# A nanobody against acyl carrier protein

A phenylalanine set among acidic side chains is the landmark of our site on the target, acyl carrier protein. Every structure here is modeled and every binding effect is a prediction, with nothing measured.

Our target: MEITAPDVVDAIGSVMDELSHMQPDDAFADLDIDSLTLVEAAVILSNKFGVRVDEFELADAGNAHAAAAMLTNRLAPRNAS

Our starting nanobody: DVQLVESGGGLVQAGGSLRLSCAASGFTFSDDEMYWGRQAPGKGREWVSGIKDDGSRTAYASSVKGRFTISRDNAKNTLYLQMNNLKPEDTALYYCARYYFDDDGGYETVTLHWGQGTQVTVSS

Backbone model:
């Protein structure tokens, strides 16, 4: 199972539609993403993929590409059917 | 049973200050991120502030940044919101919330548990 950069973009865009068209490598800091927008995105991603992630970890990843890679690594030791 | 009980609300004049408390029980408070949210009359609920489990990082909505301070005392299982320079638009029912991790059946999910709320009314 893999979490992709489009998956992260979709989660953020569902909270703030203006961001639905961001590129995977766009820095979150350059997009002026409200820090609490990432709270909602983190909830969406956690529930969709069964991973635990918070808004600080998404912010620290810096862009959707890095966030997707981080989230996919959290799936690696799990027994996904 | 998880319980979140807010207190400290009241009527205050614009420019005033209030300190909200949220007493937590029924879970390991120090393991969970905590949040404050609010709901103004006739409007949707919005996030106000968040704080990491160890208190090392905080986040604020732009409308309250610089005026509100979130903190926690893990020894007392209590979350706080210090609200300074209050404005009439801060009038709302204020809720604390818990970021709950549910690992039921091998599929991990996140649920937000909300308290009952405490009313803050700011008069002009």

That landmark is the target's Phe56, flanked by Asp54, Glu55 and Asp60. Nearby, a target helix offers Leu36, Val39 and Val43, and a loop carries Arg52. We compare each mutant with the reference, the best design so far. Changed residues always belong to the binder, and the residues they touch belong to the target.

## The target's loop and helix

Let's begin with E33K+F101W+E108D. Glu33 lies against Phe56 and near the like charges of Asp54 and Glu55, Phe101 touches Arg52, and Glu108 touches Gly50. Carrying these changes, the binder is predicted to bind much like the reference, so we keep the start. Lys33 forms salt bridges with both acids, Asp108 forms one with Arg52, and Trp101 spreads across the loop. These contacts don't explain the tie.

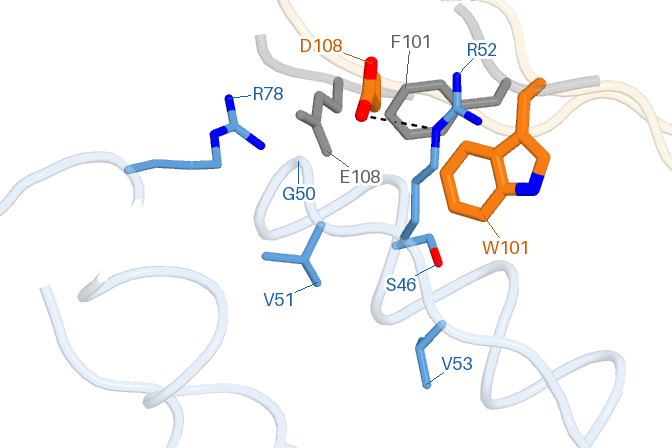
E108D and F101W near target Ser46, Val51, Arg52 and Val53, with old side chains gray, new ones orange and the target's blue. Only one of the repeated predictions is pictured each time, with dashes for its possible hydrogen bonds; the description keeps to bonds found in a majority of the models.

Y99N replaces a tyrosine that rests on Val43 and hydrogen-bonds to the Val53 backbone. With it, the binder likely ranks below the reference. Its placement is uncertain, but asparagine may be too small and polar here.

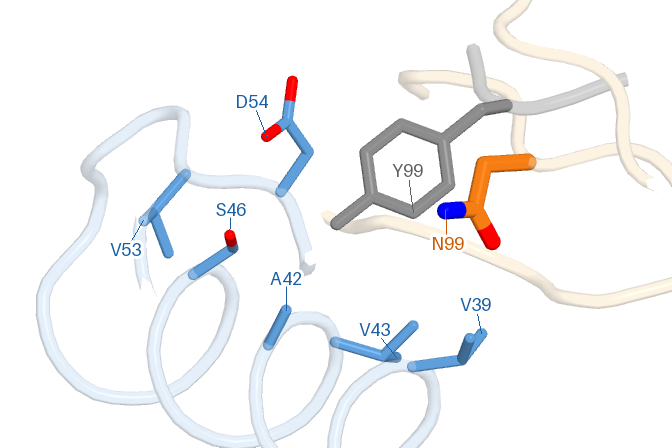
Y99N near target Val43 and Val53.

In R57I+V110T+L112I, the old Arg57 meets Phe56 and pairs with Asp60, Val110 meets Ser46 and Asn47, and Leu112 covers Val43. In this model, the changes appear to leave the binder worse at binding. No reliable arrangement emerges, though isoleucine cannot keep the salt bridge.

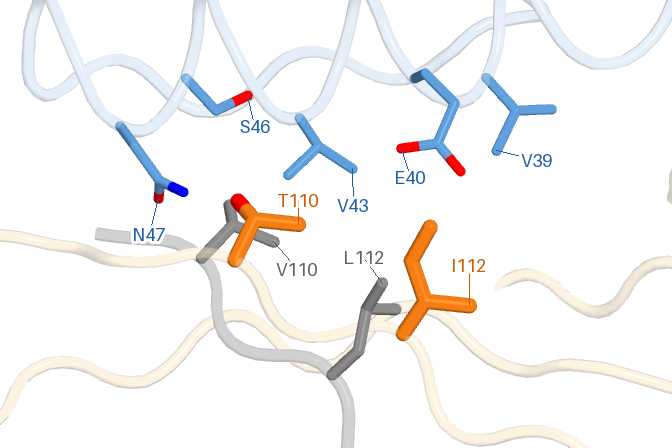
V110T and L112I near target Val43, Ser46 and Asn47.

Now take E33R+Y35N+Y107T. Glu33 faces the acids, Tyr35 touches Val39 and hydrogen-bonds to Glu55, and Tyr107 grazes Gly50 and Arg78. Modeling suggests that this combination loosens binding. Without a dependable structure, we cannot assign a cause.

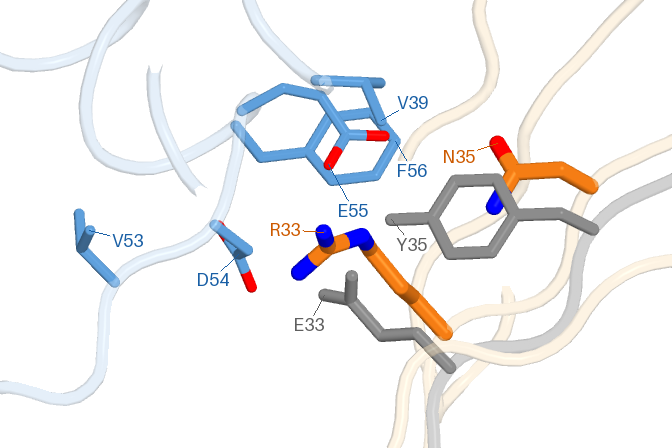
E33R and Y35N near target Val39, Asp54 and Glu55.

F101Q+V110H alters the side chains against Arg52 and Ser46. Following these changes, the binder is expected to bind more weakly. The geometry is unresolved, but both positions become more polar, which may cost nonpolar contact.

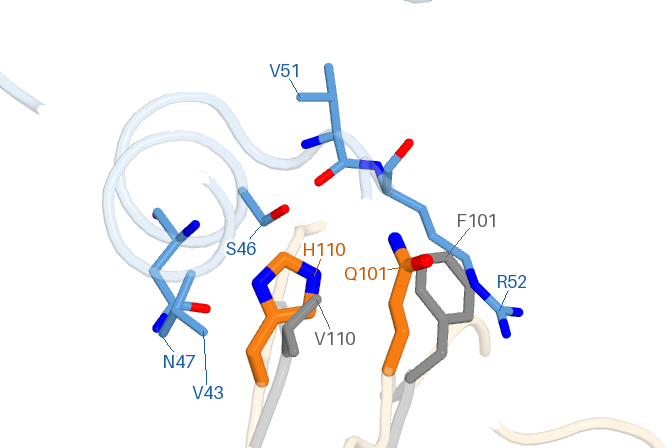
F101Q and V110H laid onto the reference pose, near target Ser46 and Arg52.

Y35F+D103Y removes the hydroxyl facing Glu55 and replaces Asp103, which has no steady partner. Our calculations indicate a roughly neutral effect on complex formation. Phe35 keeps Val39 and Tyr103 stays free. The binder shifts, and its Tyr99 now bonds to Glu55, perhaps compensating.

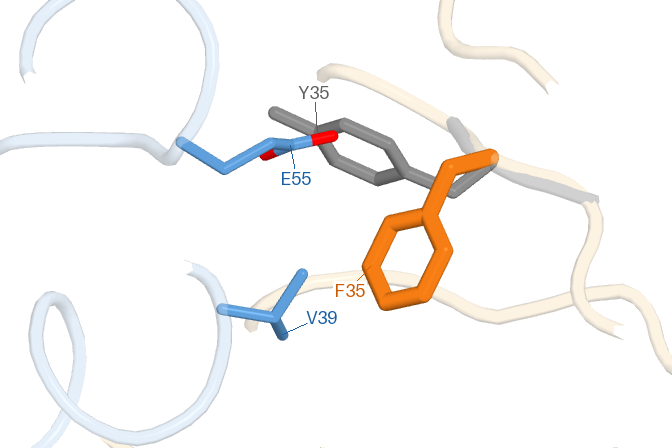
Y35F near target Val39 and Glu55, with the old binder laid onto the new pose.

## CDR3 around the target's Arg52

F101Y+D103Y+Y107M changes the ring on Arg52, the free Asp103 and the tyrosine grazing Gly50. Carrying them, the binder is predicted to bind like the reference, still the start. Tyr101 keeps Arg52, Tyr103 finds no partner and Met107 leans on Gly50, so the interface seems little altered.

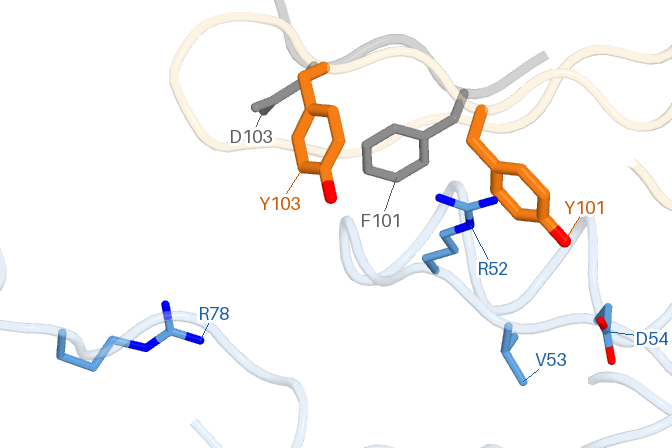
F101Y and D103Y with target Arg52, Asp54 and Arg78.

E108T replaces the glutamate lying against Gly50. With it, the binder likely ranks above the reference, and we carry it forward. Thr108 settles against Val51 and Arg52, so a short, branched side chain plausibly fits this loop more snugly.

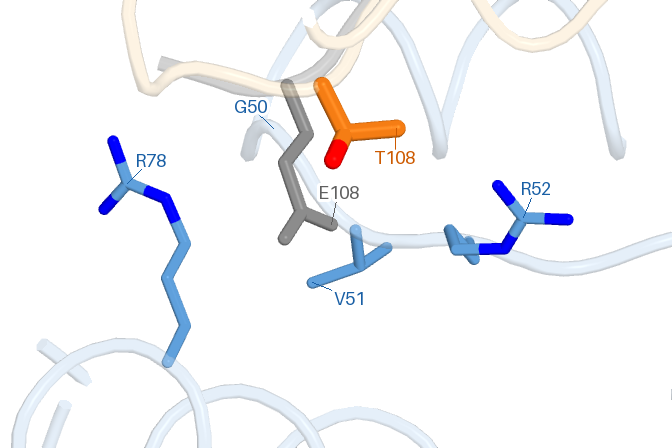
E108T near target Gly50, Val51 and Arg52.

## Around the target's Phe56

For E33R+A59T, recall Glu33 beside Asp54 and Phe56; Ala59 now touches Leu36 and Phe56. In this model, the pair appears to weaken binding. Thr59 meets Glu55 and Phe56. Arg33 forms a salt bridge with Asp54, but the binder's Lys52 loses its own, so the two positive charges may compete.

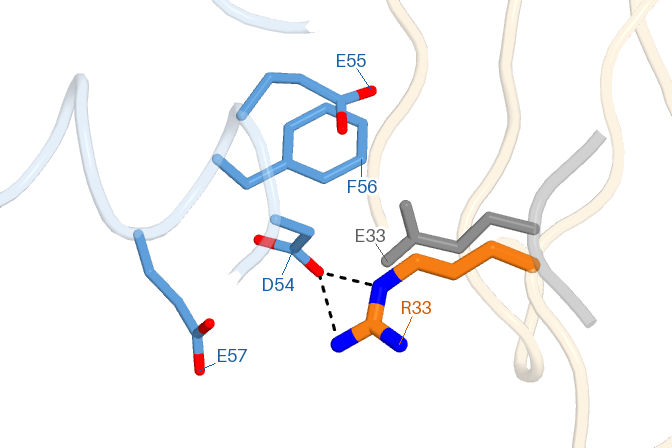
E33R near target Asp54, Glu55 and Phe56.

R57M+F101Y changes the arginine spanning Phe56 and Asp60, and the ring on Arg52 and Val53. The modeled complex suggests looser binding. Tyr101 adds hydrogen bonds to the loop's backbone, while Met57 keeps only Phe56. The lost salt bridge may outweigh those gains.

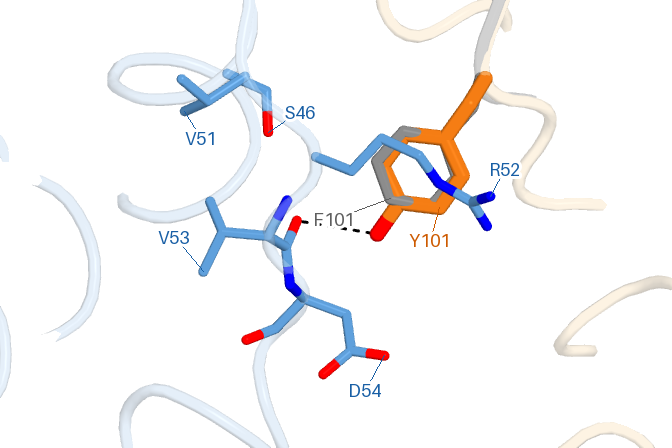
F101Y near target Arg52, Val53 and Asp54.

## Along the target's Val43

In F101I+V110A, we replace that same ring and the valine on Val43 and Ser46. Following this, the binder is expected to bind more weakly. Ile101 retains only Arg52, Ala110 retains only its backbone bond to Asn47, and the binder's Trp47 lets go of Glu40. Thinner packing overall is a plausible cause.

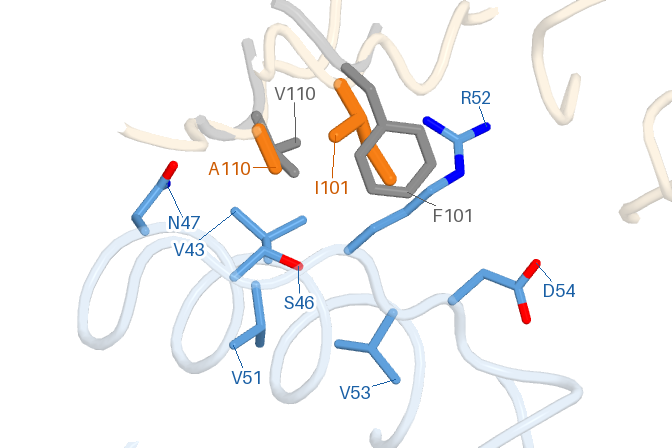
F101I and V110A near target Val43, Asn47 and Arg52.

A59F+T108S+L112Y changes the alanine between Leu36 and Phe56, the threonine on Val51 and Arg52, and the leucine on Val43. Our calculations indicate that it strongly disfavors complex formation. The mutant cannot be placed reliably; two new rings might crowd the interface.

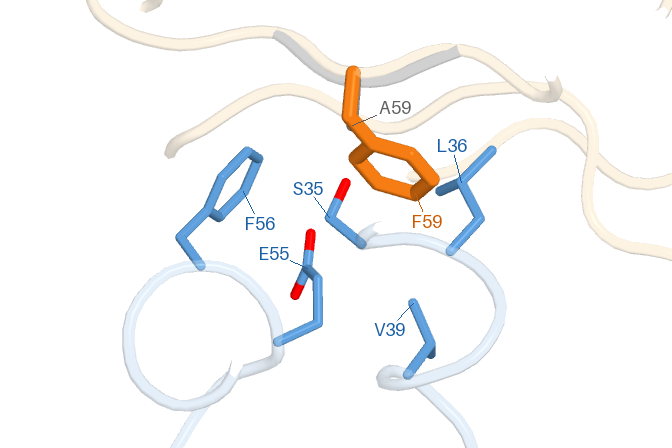
A59F laid onto the reference pose, near target Leu36 and Phe56.

G106S+L112K replaces a glycine skimming Arg78 and, again, the leucine on Val43. Carrying both, the binder is predicted to bind far worse. We have no trustworthy contacts, but a charge may be unwelcome beside that valine.

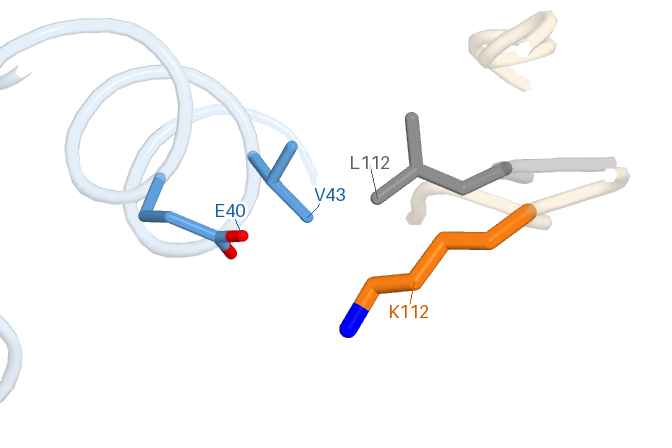
L112K laid onto the reference pose, near target Glu40 and Val43.

## Between the acidic pair and the helix

Consider E33N+Y99L. Glu33 sits by Asp54 and Phe56, while Tyr99 covers Val39 and Val43 and bonds to the Val53 backbone. In this model, the pair appears to improve binding, and this mutant becomes the reference. Asn33 hydrogen-bonds to Asp54 and Glu55, and Leu99 only brushes the valines and Glu55. Easing charge repulsion while staying hydrophobic at 99 could explain it, though neither change is tested alone.

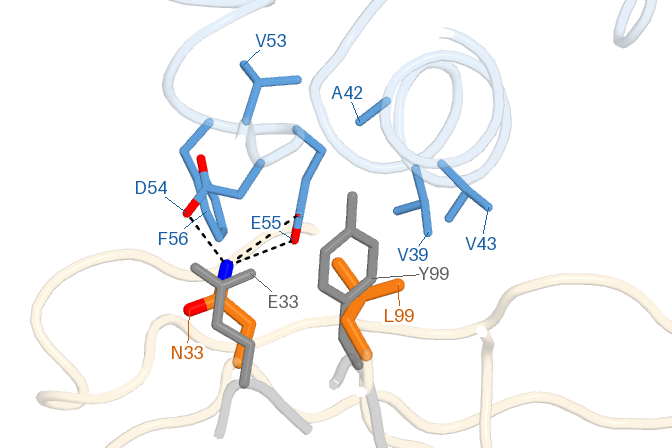
E33N and Y99L near target Val39, Val43, Asp54 and Glu55.

Y35L+L112D replaces the tyrosine on Val39 and Glu55, and a leucine currently without a steady partner. With it, the binder likely ranks far below the reference. The binder shifts, and neither new residue holds the target. Losing the Glu55 bond and bringing another acid toward an acidic surface may both hurt.

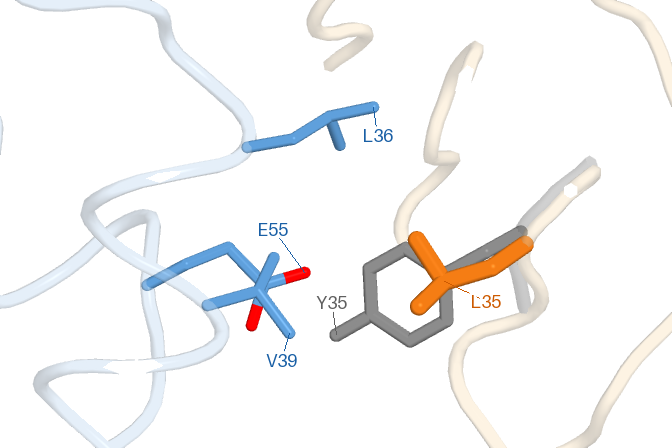
Y35L near target Leu36, Val39 and Glu55.

G106H+V110I changes a glycine now grazing Gly50 and the valine on Val43 and Ser46. The modeled complex suggests looser binding. His106 finds no partner, and Ile110 adds packing against Asn47. The binder's Tyr107 loses Asn47 and Gly50, and its Thr108 trades one Gly50 bond for another, so CDR3 may sit less well.

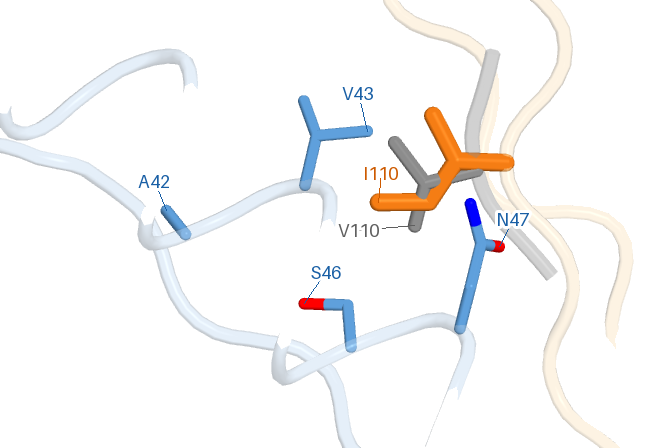
V110I near target Val43, Ser46 and Asn47.

Y35W+F101L+L112D revisits the tyrosine bonded to Glu55, the ring on Arg52 and Val53, and the free leucine. Following these changes, predicted binding is far weaker. The binder shifts, Trp35 reaches Leu36 but lacks the Glu55 bond, and Leu101 loses Val53. Asp112, again unpaired, may share the blame.

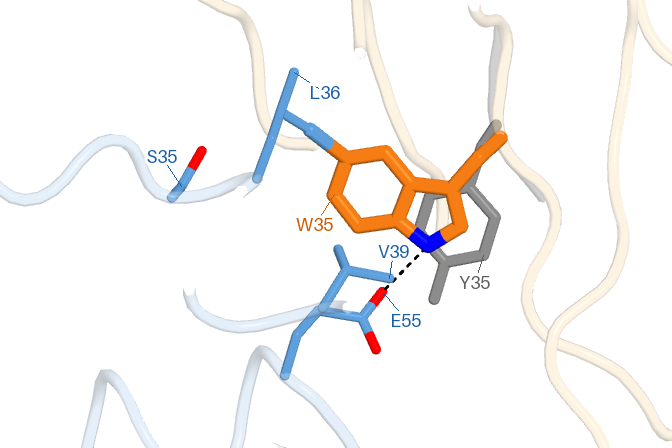
Y35W near target Leu36, Val39 and Glu55.

In T109I+V110A+T111Y, the old Thr109 grazes Asn47, Val110 covers Val43 and Ser46, and Thr111 has no lasting contact. Our calculations indicate that the combination favors complex formation, so we keep it. Ile109 still grazes Asn47, Ala110 holds Val43 and its backbone bond to Asn47, and Tyr111 brushes Val43. The binder's Leu99 gains Asp54 and its Leu112 gains Val39, although its Lys52 loses the Asp54 salt bridge. A subtle reseating is possible, but the contacts give no clear explanation.

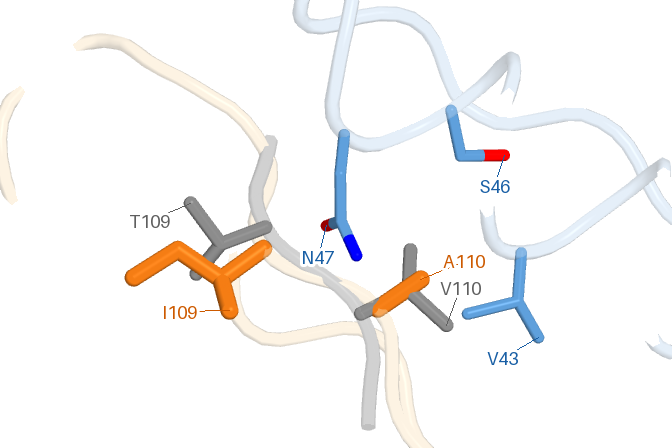
T109I and V110A near target Val43, Ser46 and Asn47.

## The whole interface

Our best design carries E33N+Y99L+E108T+T109I+V110A+T111Y. It is predicted to bind far better than the start, with moderate confidence in its modeled interface.

Its sequence: DVQLVESGGGLVQAGGSLRLSCAASGFTFSDDNMYWGRQAPGKGREWVSGIKDDGSRTAYASSVKGRFTISRDNAKNTLYLQMNNLKPEDTALYYCARLYFDDDGGYTIAYLHWGQGTQVTVSS

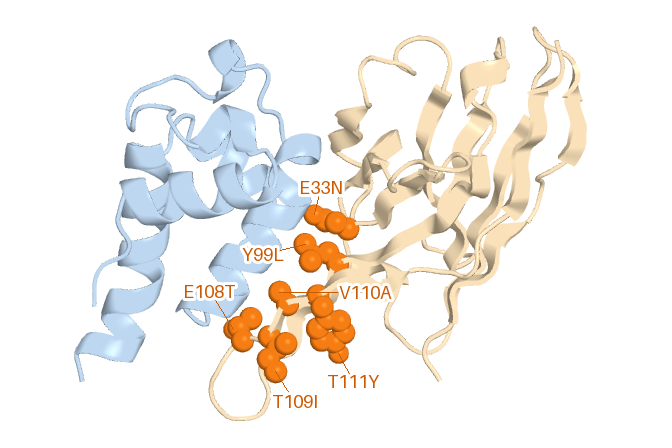
The final complex, with the target pale blue, the binder pale orange and side chains that differ from the start as orange spheres.

So what does this target want? The predictions favor hydrophobic cover for its helix, supplied by the binder's Tyr35, Trp47 and Leu112, with the two aromatics also hydrogen-bonding to Glu55 and Glu40. They favor the binder's Lys52 and Arg57 against Phe56, with the arginine reaching Asp60, and a small residue at binder position 59.

Along the target's loop, they favor a neutral hydrogen-bonding residue at binder position 33, a hydrophobic one at 99, an aromatic at 101 and threonine at 108, the only gain traced to a single change. Position 110 offers its backbone to Asn47, and alanine's merit there seems to depend on accompanying changes.

The predictions argue against asparagine at 99 and, from combined changes only, against charge at 112, bulk at 59 and losing the ring at 35. Extra salt bridges alone are no guarantee of better predicted binding.